The target was a GIY-YIG domain-containing protein: MAYVYIVECRDKTLYTGWTTDIERRVNQHNKGEGAKYTRARRPVVLKYFEEFDTNREAMKRECEIKKLSRQDKIKLFDYN

The starting binder was an antibody Fv: VH: QVQLQESGPGLVKPSQTLSLTCSFSGFSLSAKLLGIGWIRQPSGKGLEWLAYIDFFDYSAYNPSLKSRLTISKDTSKNQVSLKITSVTAADTAVYFCARIQGRMIVYWGQGTLVTVSS VL: DIQMTQSTSSLSASVGDRVTITCRASQRIIDDLAWYQQKPGKAVKLLIYYASRLQSGVPSRFSGSGSGTDYTLTISSLQQEDFATYFCQQEYEDIGTFGQGTKLEIK

A model of the two together, with the target as the first chain:
């Protein structure tokens, strides 16, 4: 299983990534072992994810989500 | 449908430990991004955040109350518990549990009154 | 921590009125603000999140605006069921704080 995800950084900016293990990846970000962008902007909070059968599907979706505006990314956050 | 139900002792004596339980249905904490939080409201006063716990076992506490609070979960029972030690009259309030999603409070329980009195 | 101030504790209005409720943060919170409705005997209801986004199932007469430190909740045409207490909350901190509430009463 693979996942695309969005985290909210301390400065409230949004970072999109993909992973095979969401819990491990969020912990990596918060330990400063993740992406360069999030390392300077800790802590991060998981806001959204989608599950896929393959890494390729998750990577394609990551590219699509990265093109969205902040407001359109927030629309993905299903609070019901 | 999402439901949350608080349960507690109703009356607690000063210096004792207050134990509260949130029982929830219509969702599971194993459905990712979800957590349970506790908020309280003294009579005629505002709301005060207490603590929350999420799917990843991350927990956070109101800094002014942190030394007295413990939050824990039992996912097999769909329950989250809050303990408040060394209670005083200032802890008399209606206590709400709530479903948290990405640290946003989305659904609230009906609340349960706890009175701290001799 | 960040203090949230609702300067009006009580507000009287009539059905059909346009009502605004204000909330001020002690520092900038970058739109990380929610509005809630509380009625006696009912569960508290989320109305607005991210300062201006309407929660699913909330009537479109509710709207939120503001940025930085100053935020407002607007009810464009007050209905009988809208008489309640309204709270703002900042979500900027890990444990957010609430405003004191504004009770909206029938005139």
């Amino acid at each position: 299983m693979a996942y695309v995800y969005i985290v909210e950084c301390r400065d409230k900016t949004l970072y999109t990534g993909w992973t095979t293990d969401i819990e491990r990846r969020v912990n990596q970000h918060n330990k400063g072992e993740g992406a360069k962008y999030t390392r300077a902007r800790r802590p991060v909070v998981l806001k959204y994810f989608e599950e896929f059968d393959t890494n390729r599907e998750a990577m394609k979706r990551e590219c699509e989500i990265k093109k969205l505006s902040r407001q359109d990314k927030i629309k993905l956050f299903d609070y019901n | 449908q999402v439901q949350l139900q608080e349960s507690g002792p109703g009356l607690v004596k000063p210096s004792q430990t207050l134990s509260l339980t949130c029982s929830f249905s219509g969702f599971s904490l194993s459905a990712k991004l979800l957590g349970i939080g506790w908020i309280r409201q003294p009579s005629g006063k505002g709301l005060e955040w207490l603590a929350y716990i999420d799917f990843f076992d991350y927990s956070a506490y109101n800094p002014s109350l942190k030394s007295r609070l413990t939050i824990s979960k039992d996912t097999s029972k769909n329950q989250v518990s809050l303990k408040i030690t060394s209670v005083t009259a200032a802890d008399t309030a209606v206590y709400f549990c709530a479903r948290i999603q990405g640290r946003m409070i989305v659904y609230w329980g009906q609340g349960t009154l706890v009175t701290v009195s001799s | 921590d960040i203090q949230m101030t609702q300067s009006t504790s009580s507000l009287s209005a009539s059905v059909g009125d346009r009502v605004t409720i204000t909330c001020r943060a002690s520092q900038r919170i970058i739109d990380d603000l929610a509005w809630y409705q509380q009625k006696p005997g009912k569960a508290v209801k989320l109305l607005i999140y991210y300062a201006s986004r309407l929660q699913s199932g909330v009537p479109s007469r509710f709207s939120g605006s503001g940025s930085g430190t100053d935020y407002t909740l607007t009810i464009s045409s007050l209905q009988q069921e809208d008489f309640a207490t309204y709270f703002c909350q900042q979500e900027y901190e890990d444990i957010g704080t609430f405003g004191q509430g504004t009770k909206l009463e029938i005139k």

Let's begin with the site. Binder residues carry H: or L: for the heavy or light chain, target residues have no prefix, and numbering is sequential along each chain. The heavy chain lay against the strand from Val45 to Phe49 and reached Glu23 on a helix. The light chain met Lys12 and the helix bearing Gln71, Ile74 and Lys75, and both chains gathered around Tyr79 in a loop. Every structure and binding outcome here was computed, not measured.

## Mutant 1

H:D57G, in CDR-H2, was predicted to bind more weakly than the starting design. The aspartate had no stable contact with the target, and the mutant could not be placed reliably, so the contacts left this result unexplained.

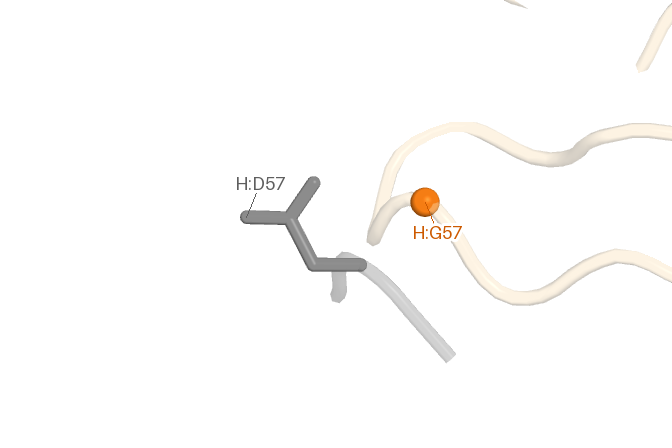
H:D57G is shown with the old side chain in gray and the new residue in orange; target residues, blue elsewhere, are too distant to appear. Dashes in these pictures mark polar contacts in a single prediction; the discussion ignores those that don't recur across predictions.

## Mutant 2

With H:G102Q, in CDR-H3, predicted affinity fell sharply. The glycine backbone had hydrogen-bonded to Lys47, whereas the mutant found no dependable binding position. Such a close approach to the strand probably left little room for a side chain.

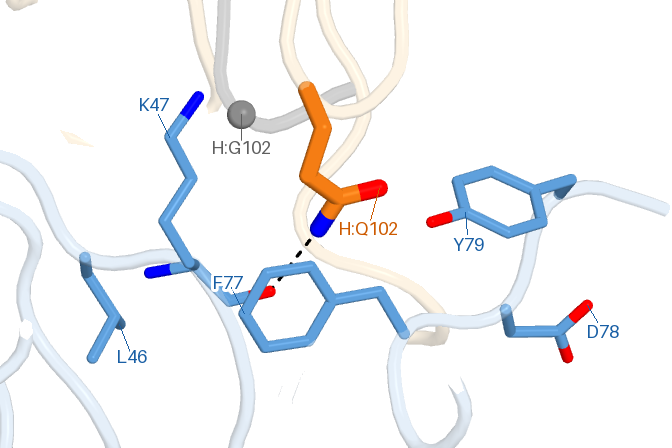
H:G102Q is shown with Leu46, Lys47, Phe77, Asp78 and Tyr79.

## Mutant 3

H:M104G, in the same loop, made the antibody far less likely to bind, by the model. Methionine had rested against Tyr79, and with glycine the arrangement of the complex became uncertain. The tyrosine seemed to need a side chain here to lean on.

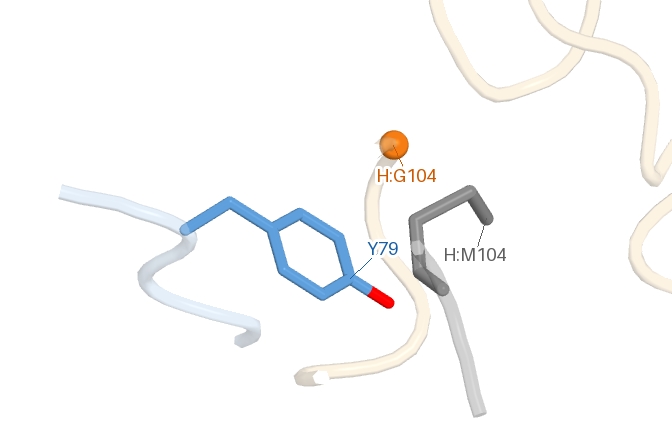
H:M104G, laid onto the earlier design's pose, is shown beside Tyr79.

## Mutant 4

Computed binding went down steeply with H:F56L + L:Y50R, and no clear binding mode emerged. H:Phe56, in CDR-H2, had touched Glu23 and Leu46. L:Tyr50, in CDR-L2, had hydrogen-bonded to Lys47 and covered Ile74, Phe77 and Tyr79. Arginine near that lysine may have been repelled, but the mutations' effects could not be separated.

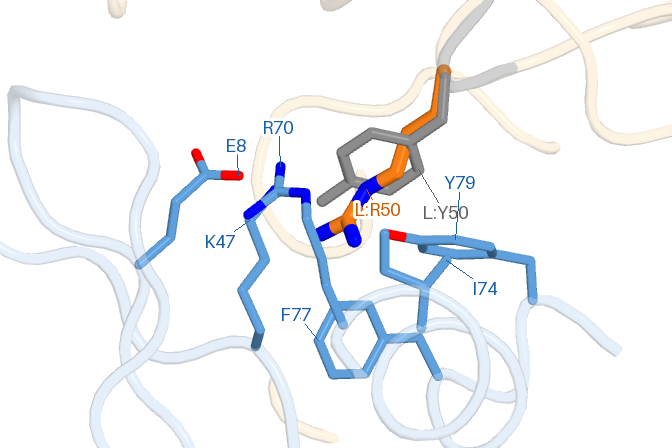
L:Y50R, laid onto the earlier design's pose, is shown with Glu8, Lys47, Ile74 and Phe77.

## Mutant 5

The modelled interface improved with H:K32I, in CDR-H1. Lysine had only grazed Phe49, but isoleucine nestled against Ile22, Glu23, Leu46 and Phe49. Notice how nonpolar that patch was: a branched hydrocarbon plausibly suited it better than a charge. L:Asp31 also gained a salt bridge to Arg70, and this mutant became the current lead.

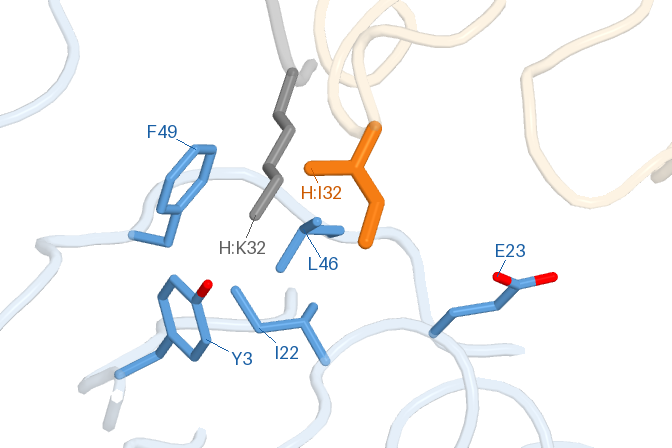
H:K32I is shown among Tyr3, Ile22, Glu23, Leu46 and Phe49.

## Mutant 6

H:V106R + L:Y92A was predicted to bind much more weakly than the current lead. Valine, in CDR-H3, had leaned on Tyr79, while tyrosine, in CDR-L3, had held Lys12 through packing and a backbone hydrogen bond. The mutant had no trustworthy placement. A long, charged arginine may have crowded Tyr79, although neither mutation was tested alone.

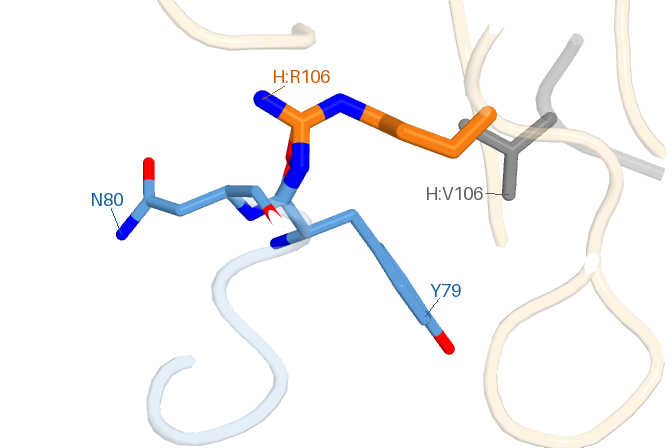
H:V106R is shown near Tyr79 and Asn80.

## Mutant 7

L:Y50Q brought a large fall in predicted affinity. In the current lead, this tyrosine hydrogen-bonded to Glu8 and Lys47 and lay against Ile74 and Phe77. Glutamine gave no convincing complex, suggesting that a polar group could not do the job without the ring.

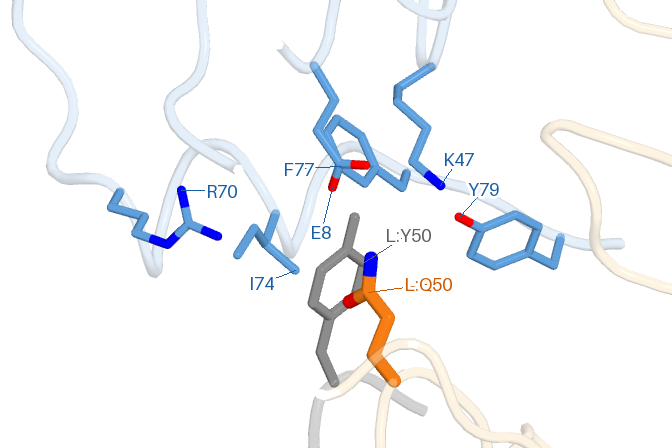
L:Y50Q is shown with Glu8, Lys47, Ile74 and Phe77.

## Mutant 8

With L:R53E + L:Q55Y, both in CDR-L2, computed binding went down. Glutamate kept arginine's contacts with Ile74 and Lys75 and added a hydrogen bond to Gln71. Tyrosine kept glutamine's bond to the Tyr79 backbone and added packing. Those gains did not explain the decline, but the heavy chain's contacts shifted too, with H:Ile32 losing Glu23 and Leu46.

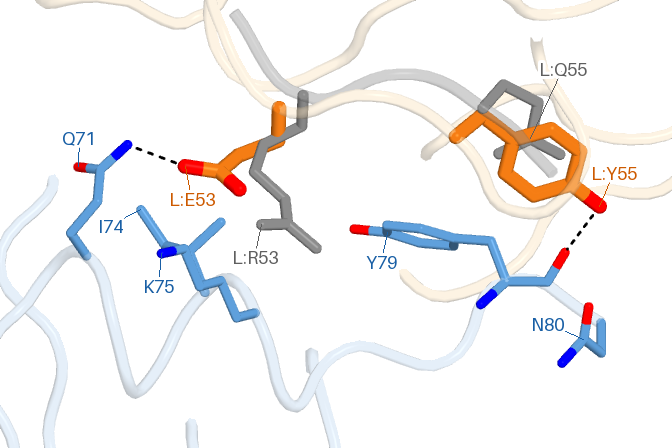
L:R53E + L:Q55Y is shown with Gln71, Ile74, Lys75, Tyr79 and Asn80.

## Mutant 9

L:Y92R left predicted affinity about the same and was not kept. Arginine still lay against Lys12 but lacked the backbone hydrogen bond, so that bond apparently mattered little.

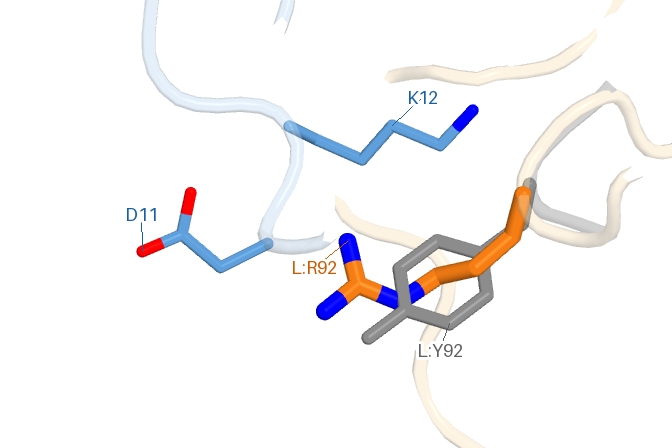
L:Y92R is shown beside Asp11 and Lys12.

## Mutant 10

The modelled interface deteriorated with H:R103D, in CDR-H3. Arginine's packing against Val45 gave way to a salt bridge with Lys47, but the aspartate also sat near the negative Glu8. Repulsion and lost packing may have outweighed the new attraction.

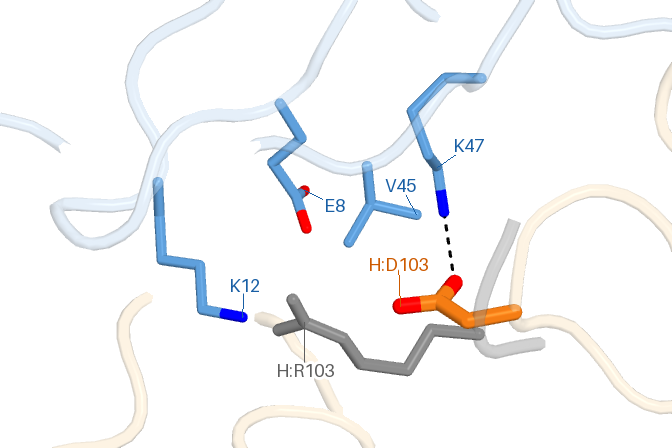
H:R103D is shown with Glu8, Lys12, Val45 and Lys47.

## Mutant 11

Computed binding held roughly steady with L:Y92D, and the current lead stayed. Aspartate merely brushed Lys12, giving up tyrosine's packing and backbone bond. So either charge was tolerated here, which suggested a forgiving position.

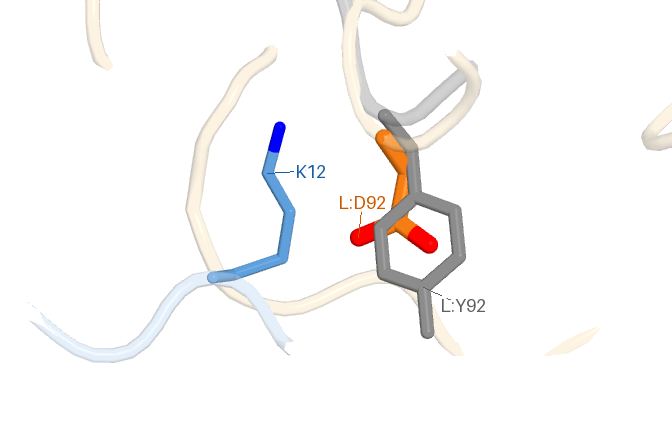
L:Y92D is shown next to Lys12.

## Mutant 12

By the model, L:Y50L was far less likely to bind. Leucine retained contact with Ile74 but lost Phe77 and the hydrogen bonds to Glu8 and Lys47. The bridge from L:Asp31 to Arg70 also disappeared. Nonpolar bulk alone seemed a poor substitute for tyrosine.

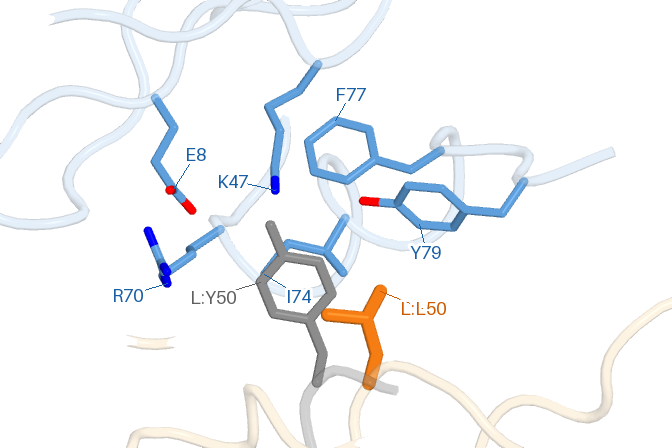
L:Y50L is shown with Glu8, Lys47, Arg70, Ile74 and Phe77.

## Mutant 13

Predicted affinity fell with H:V106Q. Glutamine traded valine's packing against Tyr79 for a hydrogen bond to its backbone. Meanwhile, H:Gly102 lost its bond to Lys47, H:Arg103 left Val45, and H:Ile32 left Glu23. A longer, polar side chain may have unsettled CDR-H3.

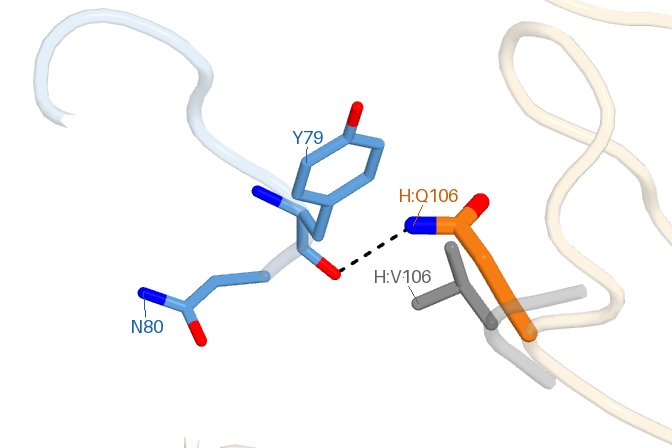
H:V106Q is shown beside Tyr79 and Asn80.

## Mutant 14

H:Q101K + L:R53F was predicted to bind more tightly and became the current lead. Lysine, in CDR-H3, preserved glutamine's bond to the Asp78 backbone and its contact with Tyr79. Phenylalanine kept Ile74 and Lys75, added Gln71, and removed a positive charge beside Lys75. Either mutation could have helped. Notice that H:Ile32 again lost Glu23 and Leu46, so those contacts seemed dispensable.

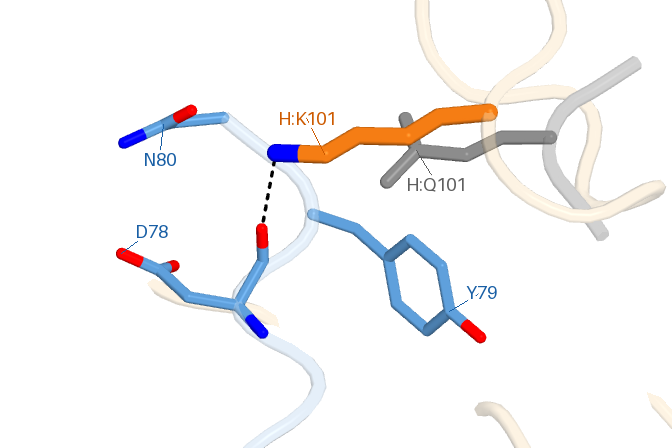
H:Q101K is shown with Asp78, Tyr79 and Asn80.

## Mutant 15

Computed binding went up with L:D32S, in CDR-L1, and the mutation was carried forward. Aspartate had formed a salt bridge with Lys12 while sitting close to Glu8; serine only skimmed Lys12. Relief from the like charge was perhaps worth more than the bridge.

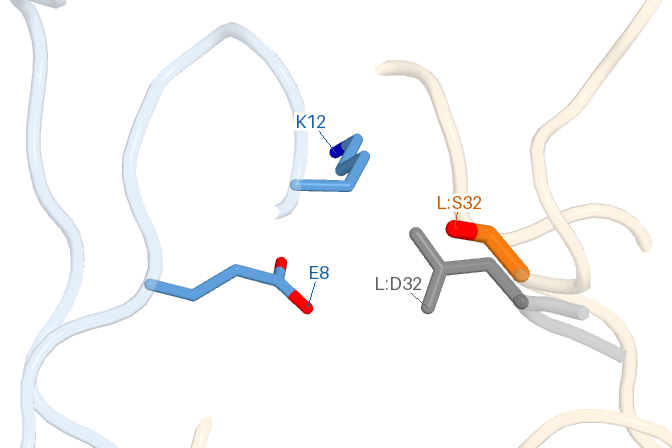
L:D32S is shown with Glu8 and Lys12.

## Mutant 16

With H:F56M + H:M104Q + L:Q55F, predicted affinity rose, making this the current lead. H:Met56 kept phenylalanine's contacts with Glu23 and Val26 but lost Ile22. H:Gln104 still supported Tyr79, and L:Phe55 replaced a bond to that residue's backbone with packing. Elsewhere, H:Phe55 gained Glu23 and Leu46, and H:Arg99 hydrogen-bonded to the Tyr79 backbone. A snugger fit around Tyr79 was plausible, though no single mutation could take the credit.

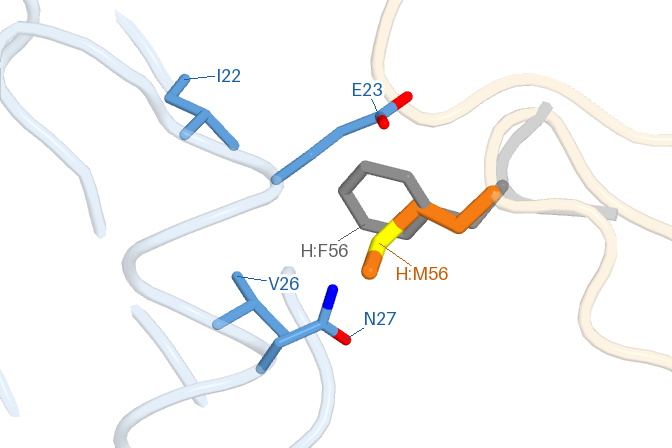
H:F56M is shown with Ile22, Glu23, Val26 and Asn27.

## Mutant 17

The modelled interface deteriorated with L:Y50I + L:Y92T. Isoleucine still touched Ile74 and Phe77 but lost the hydrogen bonds to Glu8 and Lys47, while threonine preserved the contacts with Lys12. The missing hydroxyl at L:50 was the likelier cause, although the pair did not isolate it.

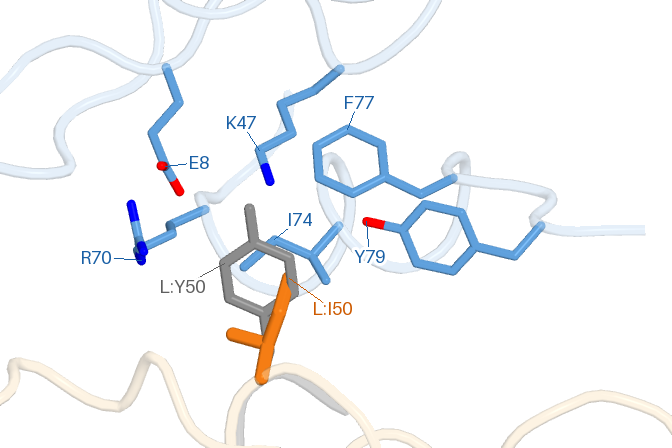
L:Y50I is shown with Glu8, Lys47, Ile74 and Phe77.

## What the predictions favored

The best design was mutant 16, predicted to bind far more tightly than the start. It carried H:K32I + H:F56M + H:Q101K + H:M104Q + L:D32S + L:R53F + L:Q55F.

Its sequence was: VH: QVQLQESGPGLVKPSQTLSLTCSFSGFSLSAILLGIGWIRQPSGKGLEWLAYIDFMDYSAYNPSLKSRLTISKDTSKNQVSLKITSVTAADTAVYFCARIKGRQIVYWGQGTLVTVSS VL: DIQMTQSTSSLSASVGDRVTITCRASQRIIDSLAWYQQKPGKAVKLLIYYASFLFSGVPSRFSGSGSGTDYTLTISSLQQEDFATYFCQQEYEDIGTFGQGTKLEIK

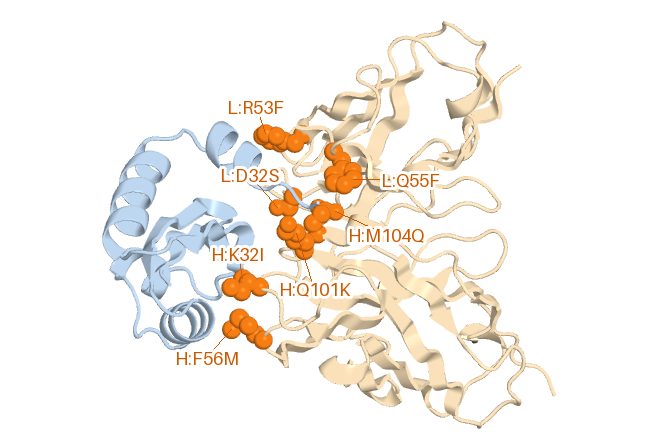
The final complex is shown with the target in pale blue, the binder in pale orange, and side chains that differ from the start as orange spheres.

So what did this target want? The predictions favored tyrosine at L:50, offering a ring to Ile74 and Phe77 and a hydroxyl to Glu8 and Lys47. Along the strand, they favored glycine at H:102, arginine over aspartate at H:103, and nonpolar isoleucine at H:32, beside H:Leu33.

Around Tyr79, they favored side chains that packed: valine at H:106, and methionine or glutamine at H:104. Lysine at H:101, methionine at H:56 and phenylalanine at L:53 and L:55 were supported only in combinations. L:92 tolerated very different residues.

The predictions argued against replacing L:Tyr50, enlarging H:Gly102, stripping the side chain from H:104, or putting a long polar residue at H:106. They also argued against acidic side chains near Glu8, even where a neighboring lysine offered a salt bridge.